Engineer: The target is an endonuclease/exonuclease/phosphatase family protein from Bacillales: MEPNIGDTKRREYGTAIISKYPIIKATNTFLTSVGEQRGLLHATVNVKGYHVQVYNTHLGLDEASRTTQIEEIITESNKFEGPSVLMGDFNTTPETAEIQKLLTGSKFIDSFSGIEAPYTFPVPNPIKQIDYIFTSDFINIANQRVLFTEASDHLPIITTIELSKVKTVSYQGTVFYLFWMI

The starting design is a 70-residue minibinder: MDLIPGVDKEGNLFVANGFDDDDGKPEIIALSNFTKESLEKVLEVLIEDTKDEYDKEFLRKAIKILKKIL

Here is the predicted structure of the unmutated complex.
């Protein structure tokens, strides 16, 4: 019942969204989980008048959980029609059924789909793409990078975007995603 | 720059500039599976990768705020 103050400062890991532009709405939605409770972190960001929906997640370790969680993410993200970015550690690779369900059943595309071997895990010798930045309509992809560092067992990934379909003038932005596990 | 932190009941962090006063490129960072130490290390890598001094200052301020919350 009482909060354990000594333990709260020793968080093992967490999720975050950090923005140079105002966050005008922020929520966390629980995803159906086995074991560790997973969530979908959602921020509406005001990028110079554009409301960009930003999602961050860390999916479960088993296929059945990830499949259900992806269905829930599709349902939640479909509540908004403008530009959306879905980022996270999806714990699986692009060819799997659950990632293909996302790609075929939603507005999202993999911003790294044209990049050869965009592996993020494990550091220092990555062999799997399990971290993603997905983008929706209204977003043009301008650049993609995988940053090498040993600061984490996952490599950070960066996607540079432009918000082009809802404006008379192209607007260029940068969105990036960092995942790691200690 | 006026950063506004938020923490939900599950310990998820939201940190944003409260005003649209940035003339640089937009930068949105999503983090998962971080600890206090790994967060600092990765954000320092991003600072080194970033060319714009305003963007670097944003990241430095974000680190300071996050270290106090965590």
């Amino acid at each position: 019942m009482e909060p354990n103050i000594g333990d709260t400062k020793r968080r093992e890991y967490g999720t975050a969204i950090i923005s140079k532009y105002p966050i005008i709405k922020a929520t966390n939605t629980f995803l159906t989980s086995v074991g560790e409770q997973r969530g979908l972190l959602h921020a509406t960001v005001n990028v110079k008048g554009y409301h960009v929906q930003v999602y961050n997640t860390h999916l479960g370790l088993d296929e059945a959980s990830r499949t259900t969680q992806i269905e829930e993410i599709i349902t939640e993200s479909n509540k908004f029609e403008g530009p959306s970015v879905l980022m996270g550690d999806f714990n699986t690779t692009p060819e799997t059924a659950e990632i293909q369900k996302l790609l075929t059943g939603s507005k999202f595309i993999d911003s790294f789909s044209g990049i050869e071997a965009p592996y993020t895990f494990p550091v220092p010798n990555p062999i799997k793409q399990i971290d993603y930045i997905f983008t929706s309509d209204f977003i043009n992809i301008a650049n993609q990078r995988v940053l090498f560092t040993e600061a984490s067992d996952h490599l950070p990934i960066i996607t540079t975007i432009e918000l082009s379909k809802v404006k008379t003038v192209s607007y260029q932005g940068t969105v990036f995603y960092l995942f790691w596990m200690i | 720059m006026d950063l506004i932190p938020g923490v939900d009941k599950e310990g998820n962090l939201f940190v944003a500039n409260g005003f649209d006063d940035d003339d640089g490129k937009p930068e949105i960072i999503a983090l998962s599976n971080f600890t206090k130490e790994s967060l600092e290390k990765v954000l320092e890598v991003l600072i080194e990768d970033t060319k714009d001094e305003y963007d670097k200052e944003f990241l430095r301020k974000a680190i300071k705020i996050l270290k106090k919350i965590l």

Where do they meet?

Analyst: Binder strands around Leu13 to Asn17 and Ile28 to Phe34 pair backbones with the target's stretch from Gly14 to Lys20. Binder helices reach the target's Ile18, Lys20 and Arg145. Every structure and outcome here is computed, and none has been confirmed by experiment.

Engineer: Binder Gly24, in a loop, only grazes the target's Lys20. Gly24Ile: keep or toss, binding-wise?

Analyst: Either; predicted binding is about the same, and the starting design remains the incumbent. The isoleucine reaches the target's Arg145 and Phe179, but the binder moves and loses a backbone hydrogen bond to the target's Ile17. Gains and losses may cancel.

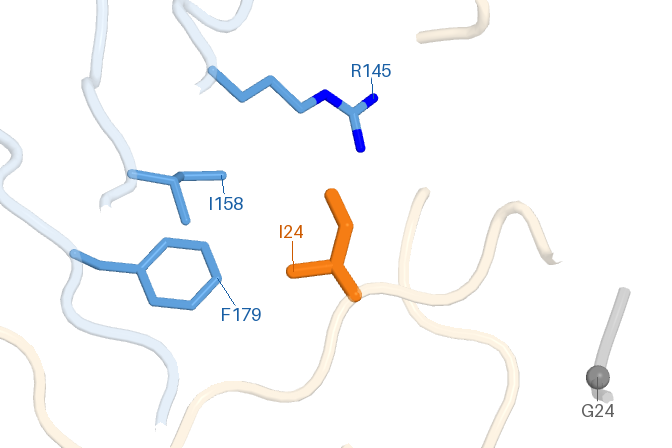
Gly24Ile near target Arg145 and Phe179, with the old binder laid onto the new pose, the old residue gray, the new one orange and the target's residues blue. Each close-up shows one of several predicted models, with close polar atoms joined by dashes; a bond that most other predictions lack is treated as absent in the text.

Engineer: Val42, in the binder's first helix, lightly brushes the target's Ala151, Ser152 and Pro156. True or false: with Val42Asp, the binder no longer binds as well as the incumbent.

Analyst: True, it is predicted to bind less well, and the swap is dropped. The design has no reliable placement, so its contacts are unknown. A charge may be costly in these largely nonpolar surroundings.

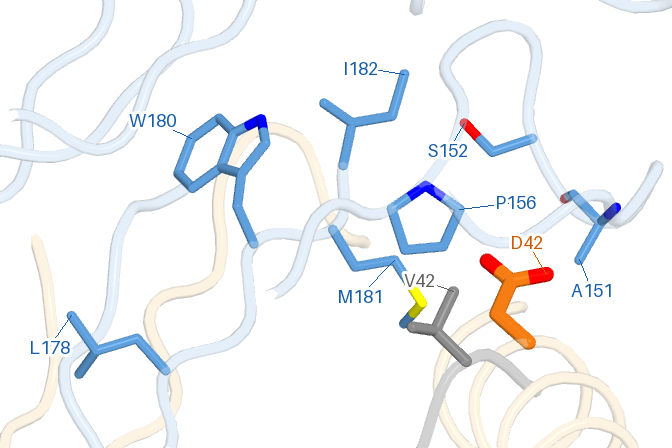
Val42Asp with target Ala151, Ser152, Pro156 and Ile182.

Engineer: Asp49, in the same helix, forms a salt bridge with the target's Arg145 and rests against its Leu147. What does Asp49Thr do to affinity?

Analyst: Lowers it, by prediction, so Asp49 stays. Again the binder's position is uncertain. Threonine cannot supply the countercharge for the arginine, and its branched side chain is less suited to a helix; either could contribute.

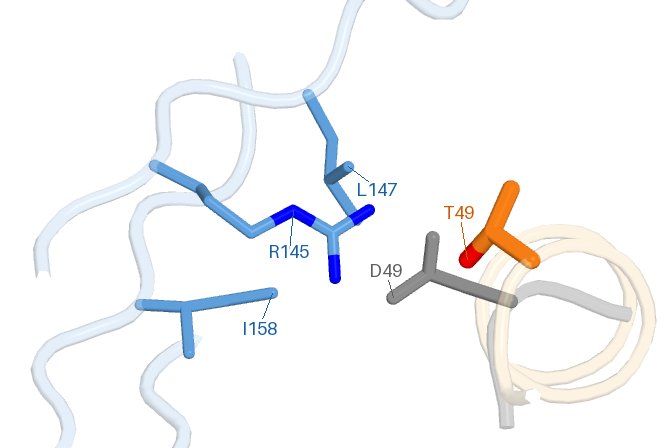
Asp49Thr with target Arg145, Leu147 and Ile158.

Engineer: Binder Glu10, in a loop, lies against the target's Phe30. Asp55, in the second helix, has a salt bridge to the target's Lys20. Glu10Asp+Asp55Asn: keep or toss?

Analyst: Keep; predicted binding improves, making this the incumbent. Asp10 retains the contact with target Phe30 and adds a hydrogen bond to target Asn28, perhaps because the shorter chain positions its carboxylate better. Asn55 trades the salt bridge for a hydrogen bond to the same lysine. Neither swap can take the credit alone.

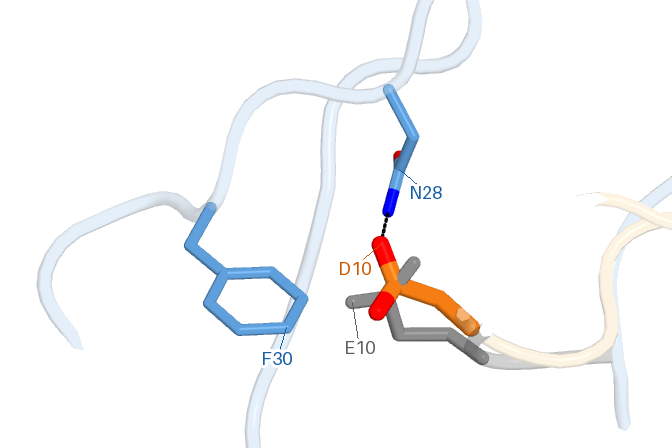
Glu10Asp with target Asn28 and Phe30.

Engineer: Binder strand residue Asn12 hydrogen-bonds to the target's Thr15 and touches its Leu41, while Asn55 has that bond to target Lys20. True or false: Asn12Thr+Asn55Met binds less well than the incumbent.

Analyst: True, far less well in the prediction, and both are discarded. Thr12 keeps both contacts, but Met55 hardly reaches the lysine. The binder shifts, and its Ala16 leaves the target's Pro22. Methionine's bulk might disturb the fit, but the two swaps cannot be separated.

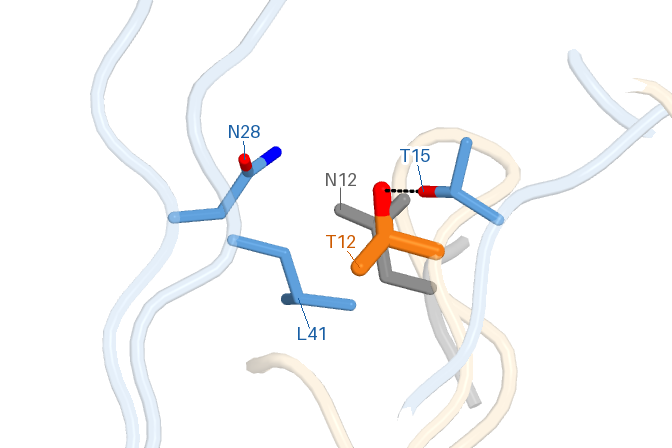
Asn12Thr with target Thr15, Asn28 and Leu41.

Engineer: Binder loop residue Asp23 hydrogen-bonds through its backbone to the target's Lys20. What does Asp23Leu do to affinity?

Analyst: Nothing meaningful; computed affinity holds steady and the incumbent stands. Leucine keeps that bond and leans on the target's Lys20 and Tyr21, while binder Gly24 gains a bond to that tyrosine. The backbone seems to matter more here than the side chain.

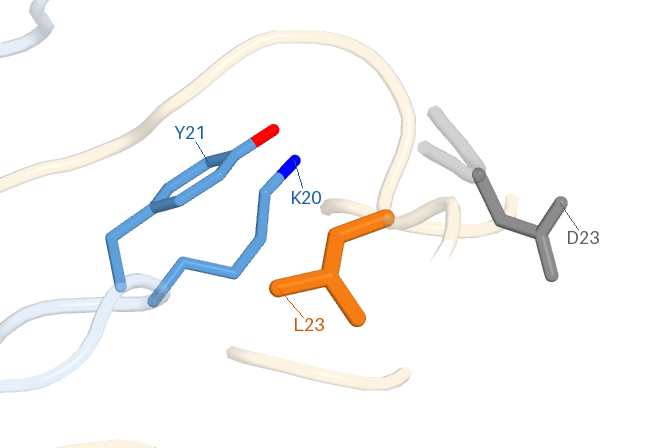
Asp23Leu with target Lys20 and Tyr21.

Engineer: Phe58, in the binder's second helix, covers the target's Ile18, Ser19 and Lys20. Phe58Glu: keep or toss?

Analyst: Toss; modelled binding worsens. Glutamate makes only glancing contact with the lysine, despite their opposite charges. The binder moves, gaining contacts elsewhere but losing those with the target's Phe30 and Tyr21. A flat nonpolar ring probably covers this patch better than a carboxylate can.

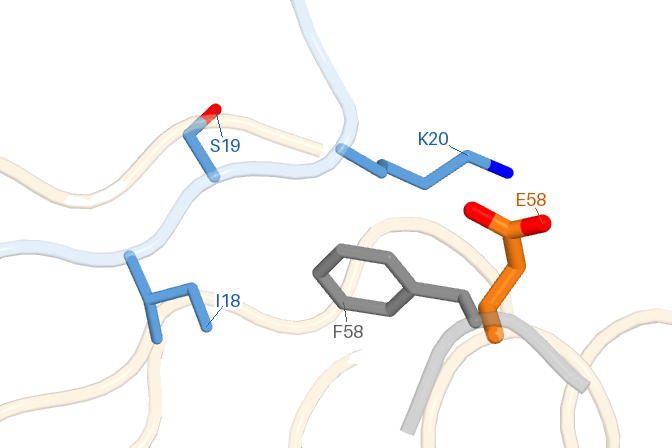
Phe58Glu with target Ile18, Ser19 and Lys20.

Engineer: Binder strand residue Phe14 nestles among the target's Ile17, Ile23, Ala26 and Leu41. True or false: Phe14His weakens binding relative to the incumbent.

Analyst: True, and the predicted loss is large, so Phe14 stays. Histidine finds no lasting contact, the binder shifts, and its Leu13 loses backbone pairing with the target's Thr15. A smaller, polar ring is likely a poor filling for so hydrophobic a pocket.

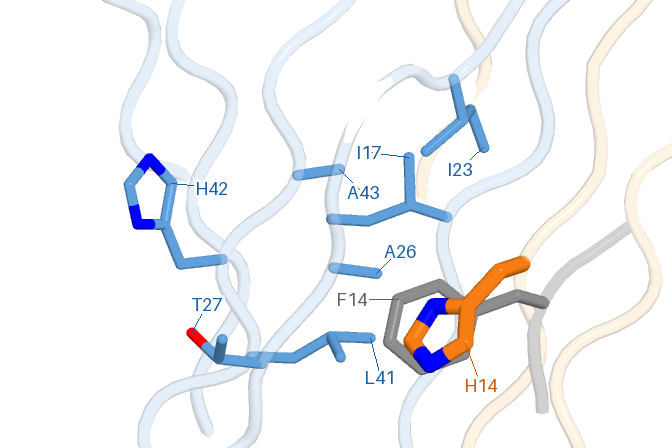
Phe14His with target Ile17, Ile23, Ala26 and Leu41.

Engineer: Back to binder Phe58, over the target's Ile18, Ser19 and Lys20. What does Phe58Lys do to affinity?

Analyst: Lowers it sharply in the prediction, so it is set aside. The new lysine holds no consistent contact, and binder Lys25 and Asn55 lose their hydrogen bonds to target Lys20. Both charges fare badly here, which points to lost nonpolar coverage. Repulsion between the lysines may explain the larger drop.

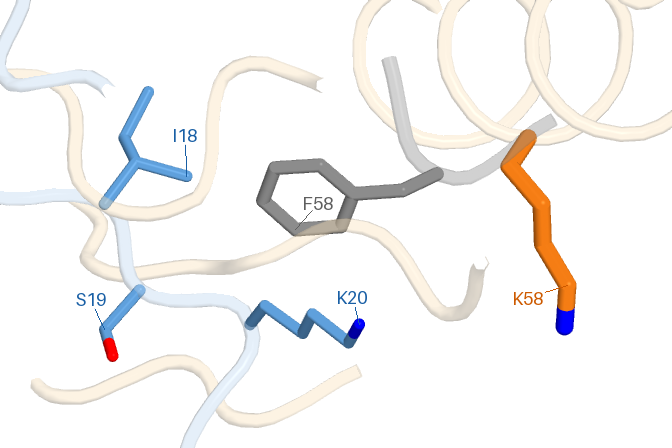
Phe58Lys with target Ile18, Ser19 and Lys20.

Engineer: Binder loop residue Glu27 pairs backbones with the target's Lys20 and touches its Tyr177. Glu27Leu: keep or toss?

Analyst: Keep; binding is predicted to improve, and this becomes the incumbent. Leucine preserves both contacts and also settles against that lysine, while binder Asp20 gains a hydrogen bond to the backbone of target Lys48. Much of a lysine side chain is hydrocarbon, which may be why a nonpolar neighbour suits it.

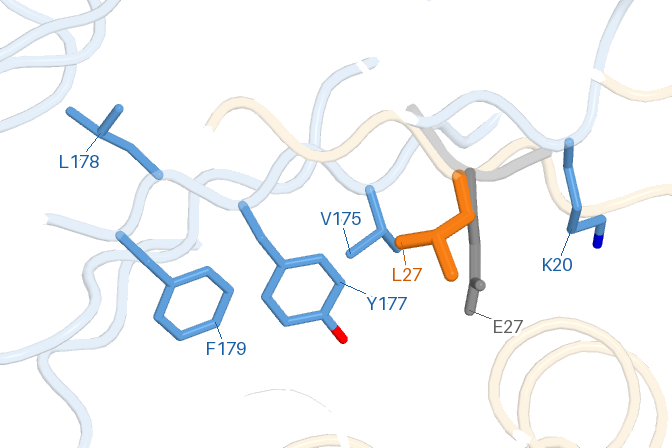
Glu27Leu with target Lys20, Val175 and Tyr177.

Engineer: Binder Asn55 now touches the target's Lys20 as well as hydrogen-bonding to it. True or false: with Asn55Ala, the binder falls behind the incumbent.

Analyst: False; it is predicted to bind better and takes over. Alanine scarcely meets the lysine, and binder Val45 loses contact with target Thr149, so the contacts don't explain the gain. Alanine may steady the helix. Methionine also favors helices, but it is bulkier and came with a second swap.

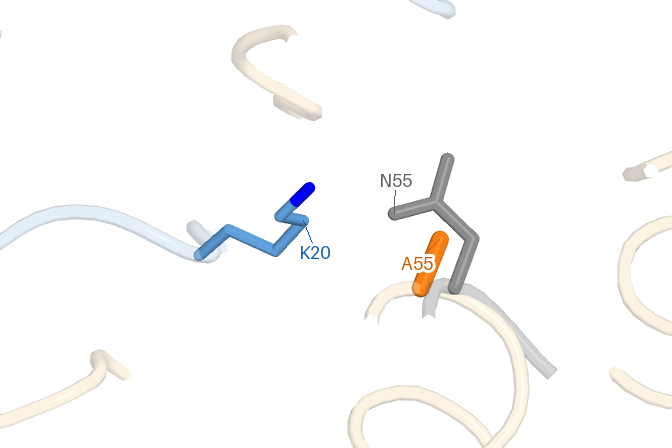
Asn55Ala with target Lys20.

Engineer: Binder Leu27 has its backbone pairing and side-chain contact with the target's Lys20. What does Leu27Phe do to affinity?

Analyst: Raises it, as computed, giving a new incumbent. Phenylalanine keeps both interactions. The nearby binder loop rearranges its bonds: Asp21 and Gly24 gain backbone hydrogen bonds to target Lys20, Lys25 loses one, and Pro26 meets target Phe176. A few other bonds also go. The broader ring may cover the lysine better, extending the trend from glutamate to leucine.

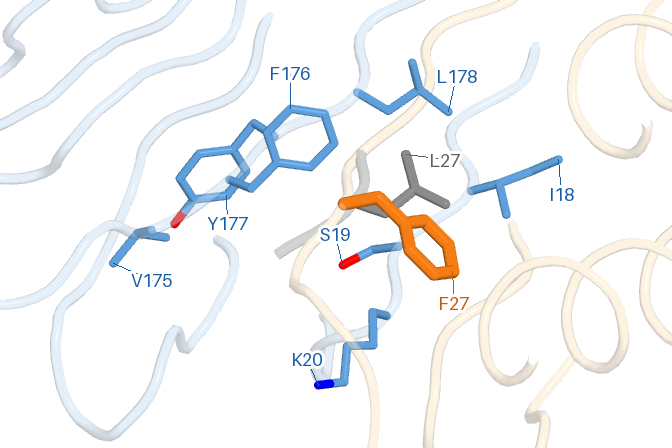
Leu27Phe with target Ile18, Lys20, Phe176 and Tyr177.

Engineer: Binder Lys25, in that loop, now just skims the target's Lys20. Lys25Tyr: keep or toss?

Analyst: Either. Predicted binding is essentially unaffected, so the incumbent stays. The tyrosine lies against the target's Tyr177, but this loop contact apparently adds little.

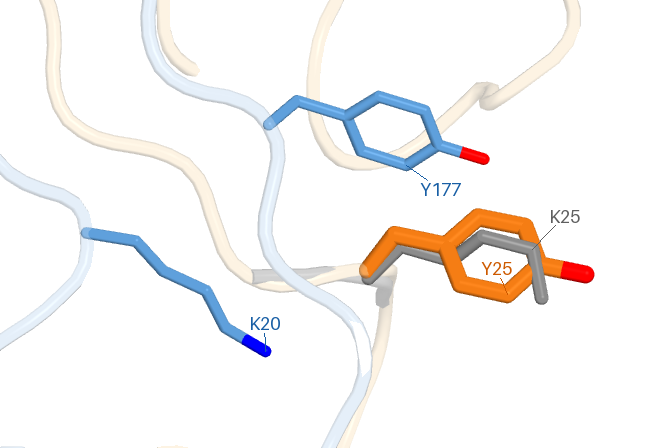
Lys25Tyr with target Lys20 and Tyr177.

Engineer: Binder strand residue Ser32 hydrogen-bonds to the backbone of the target's Ile182. True or false: Ser32Leu binds less well than the incumbent.

Analyst: False; it is expected to bind about as well, and Ser32 is retained. Leucine touches the target's Thr15, Asn56, Thr57, His58, Gly88 and Asp89, while binder Asn33 loses contact with that histidine. These mostly polar neighbours may offer leucine only enough to offset the lost bond.

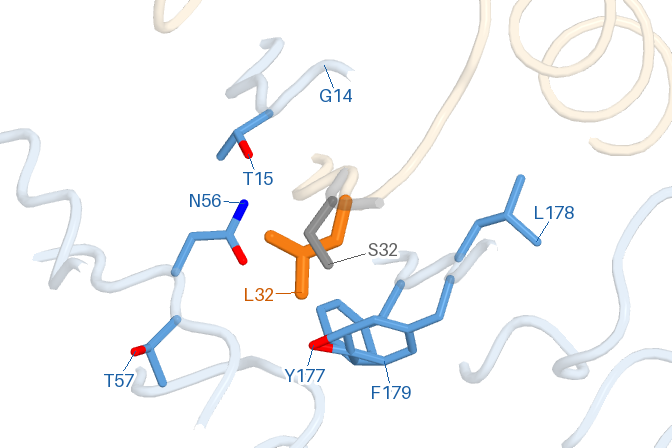
Ser32Leu with target Gly14, Thr15, Asn56 and Thr57.

Engineer: Binder loop residue Asp22 has a salt bridge to the target's Lys48. Binder strand residue Leu31 makes backbone bonds to the target's Ala16 and Asn56, and presses against that alanine. What does Asp22Ser+Leu31Val do to affinity?

Analyst: Lowers it greatly, by prediction, so neither is kept. Ser22 gives up the salt bridge and touches target Lys20 instead. Val31 keeps the backbone bonds but no longer presses on the alanine. Binder Asn17 loses a hydrogen bond, though Ser32 gains one. The missing charge, the shorter side chain or both could be responsible.

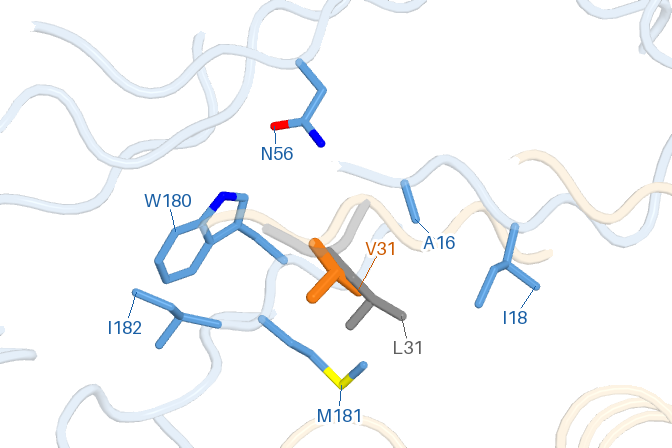
Leu31Val with target Ala16, Ile18 and Asn56.

Engineer: Binder strand residue Val15 pairs backbones with the target's Ile17 and Ser19 and sits against its Ile18. Val15Tyr: keep or toss?

Analyst: Toss; predicted binding is far worse. Tyrosine keeps those contacts, so they don't explain the drop. Elsewhere, new contacts form near the binder's N-terminus, while its Asp10 loses the bond to target Asn28 and its Asp20 loses a salt bridge to target Lys48. The large ring may strain the surrounding fit.

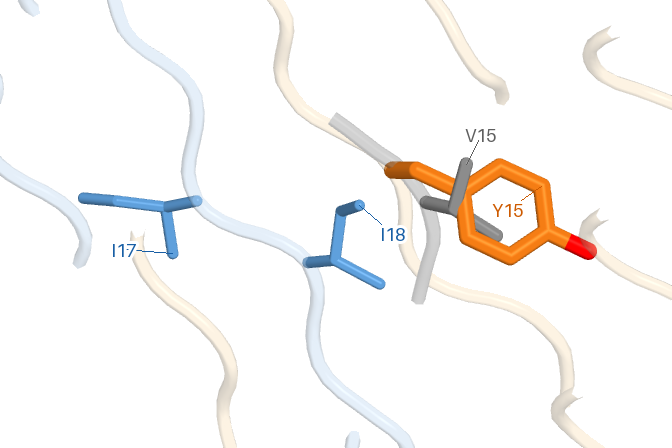
Val15Tyr with target Ile17 and Ile18.

Engineer: Which design comes out best overall?

Analyst: The incumbent, carrying Glu10Asp+Glu27Phe+Asp55Ala relative to the start. It has a confidently modelled interface and is predicted to bind far better than the starting design. Its sequence is: MDLIPGVDKDGNLFVANGFDDDDGKPFIIALSNFTKESLEKVLEVLIEDTKDEYAKEFLRKAIKILKKIL

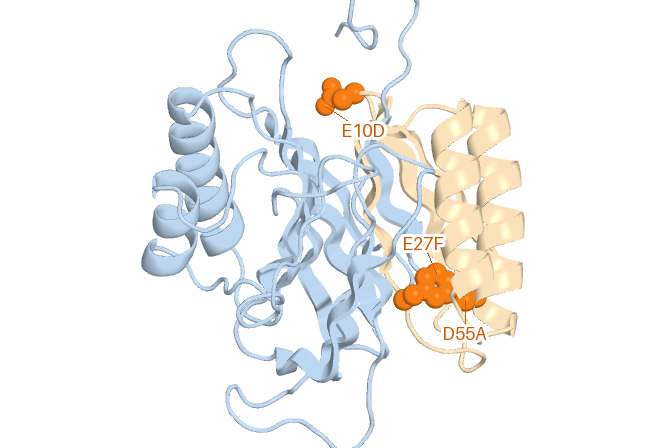
The whole final complex, with the target pale blue, the binder pale orange and the side chains that differ from the start as orange spheres.

Engineer: What does this target want from a binder?

Analyst: The predictions favor strands that pair with the target's Gly14 to Lys20 and Leu178 to Trp180, supported by nonpolar side chains. On the binder, that means Phe14 in the pocket by target Ile17 and Leu41, a compact Val15 and Phe58 over target Ile18, and a large hydrophobic residue at 27 against target Lys20. They favor alanine over asparagine at binder position 55, and Asp49 opposite target Arg145. Binder Asp10, Asp22 and Leu31 are worth retaining, though their evidence comes only from paired swaps.

They argue against histidine at binder position 14, tyrosine at 15, aspartate at 42, threonine at 49 and either charge at 58. Extra hydrophobic contact at binder positions 23, 24, 25 or 32 brings no clear predicted benefit.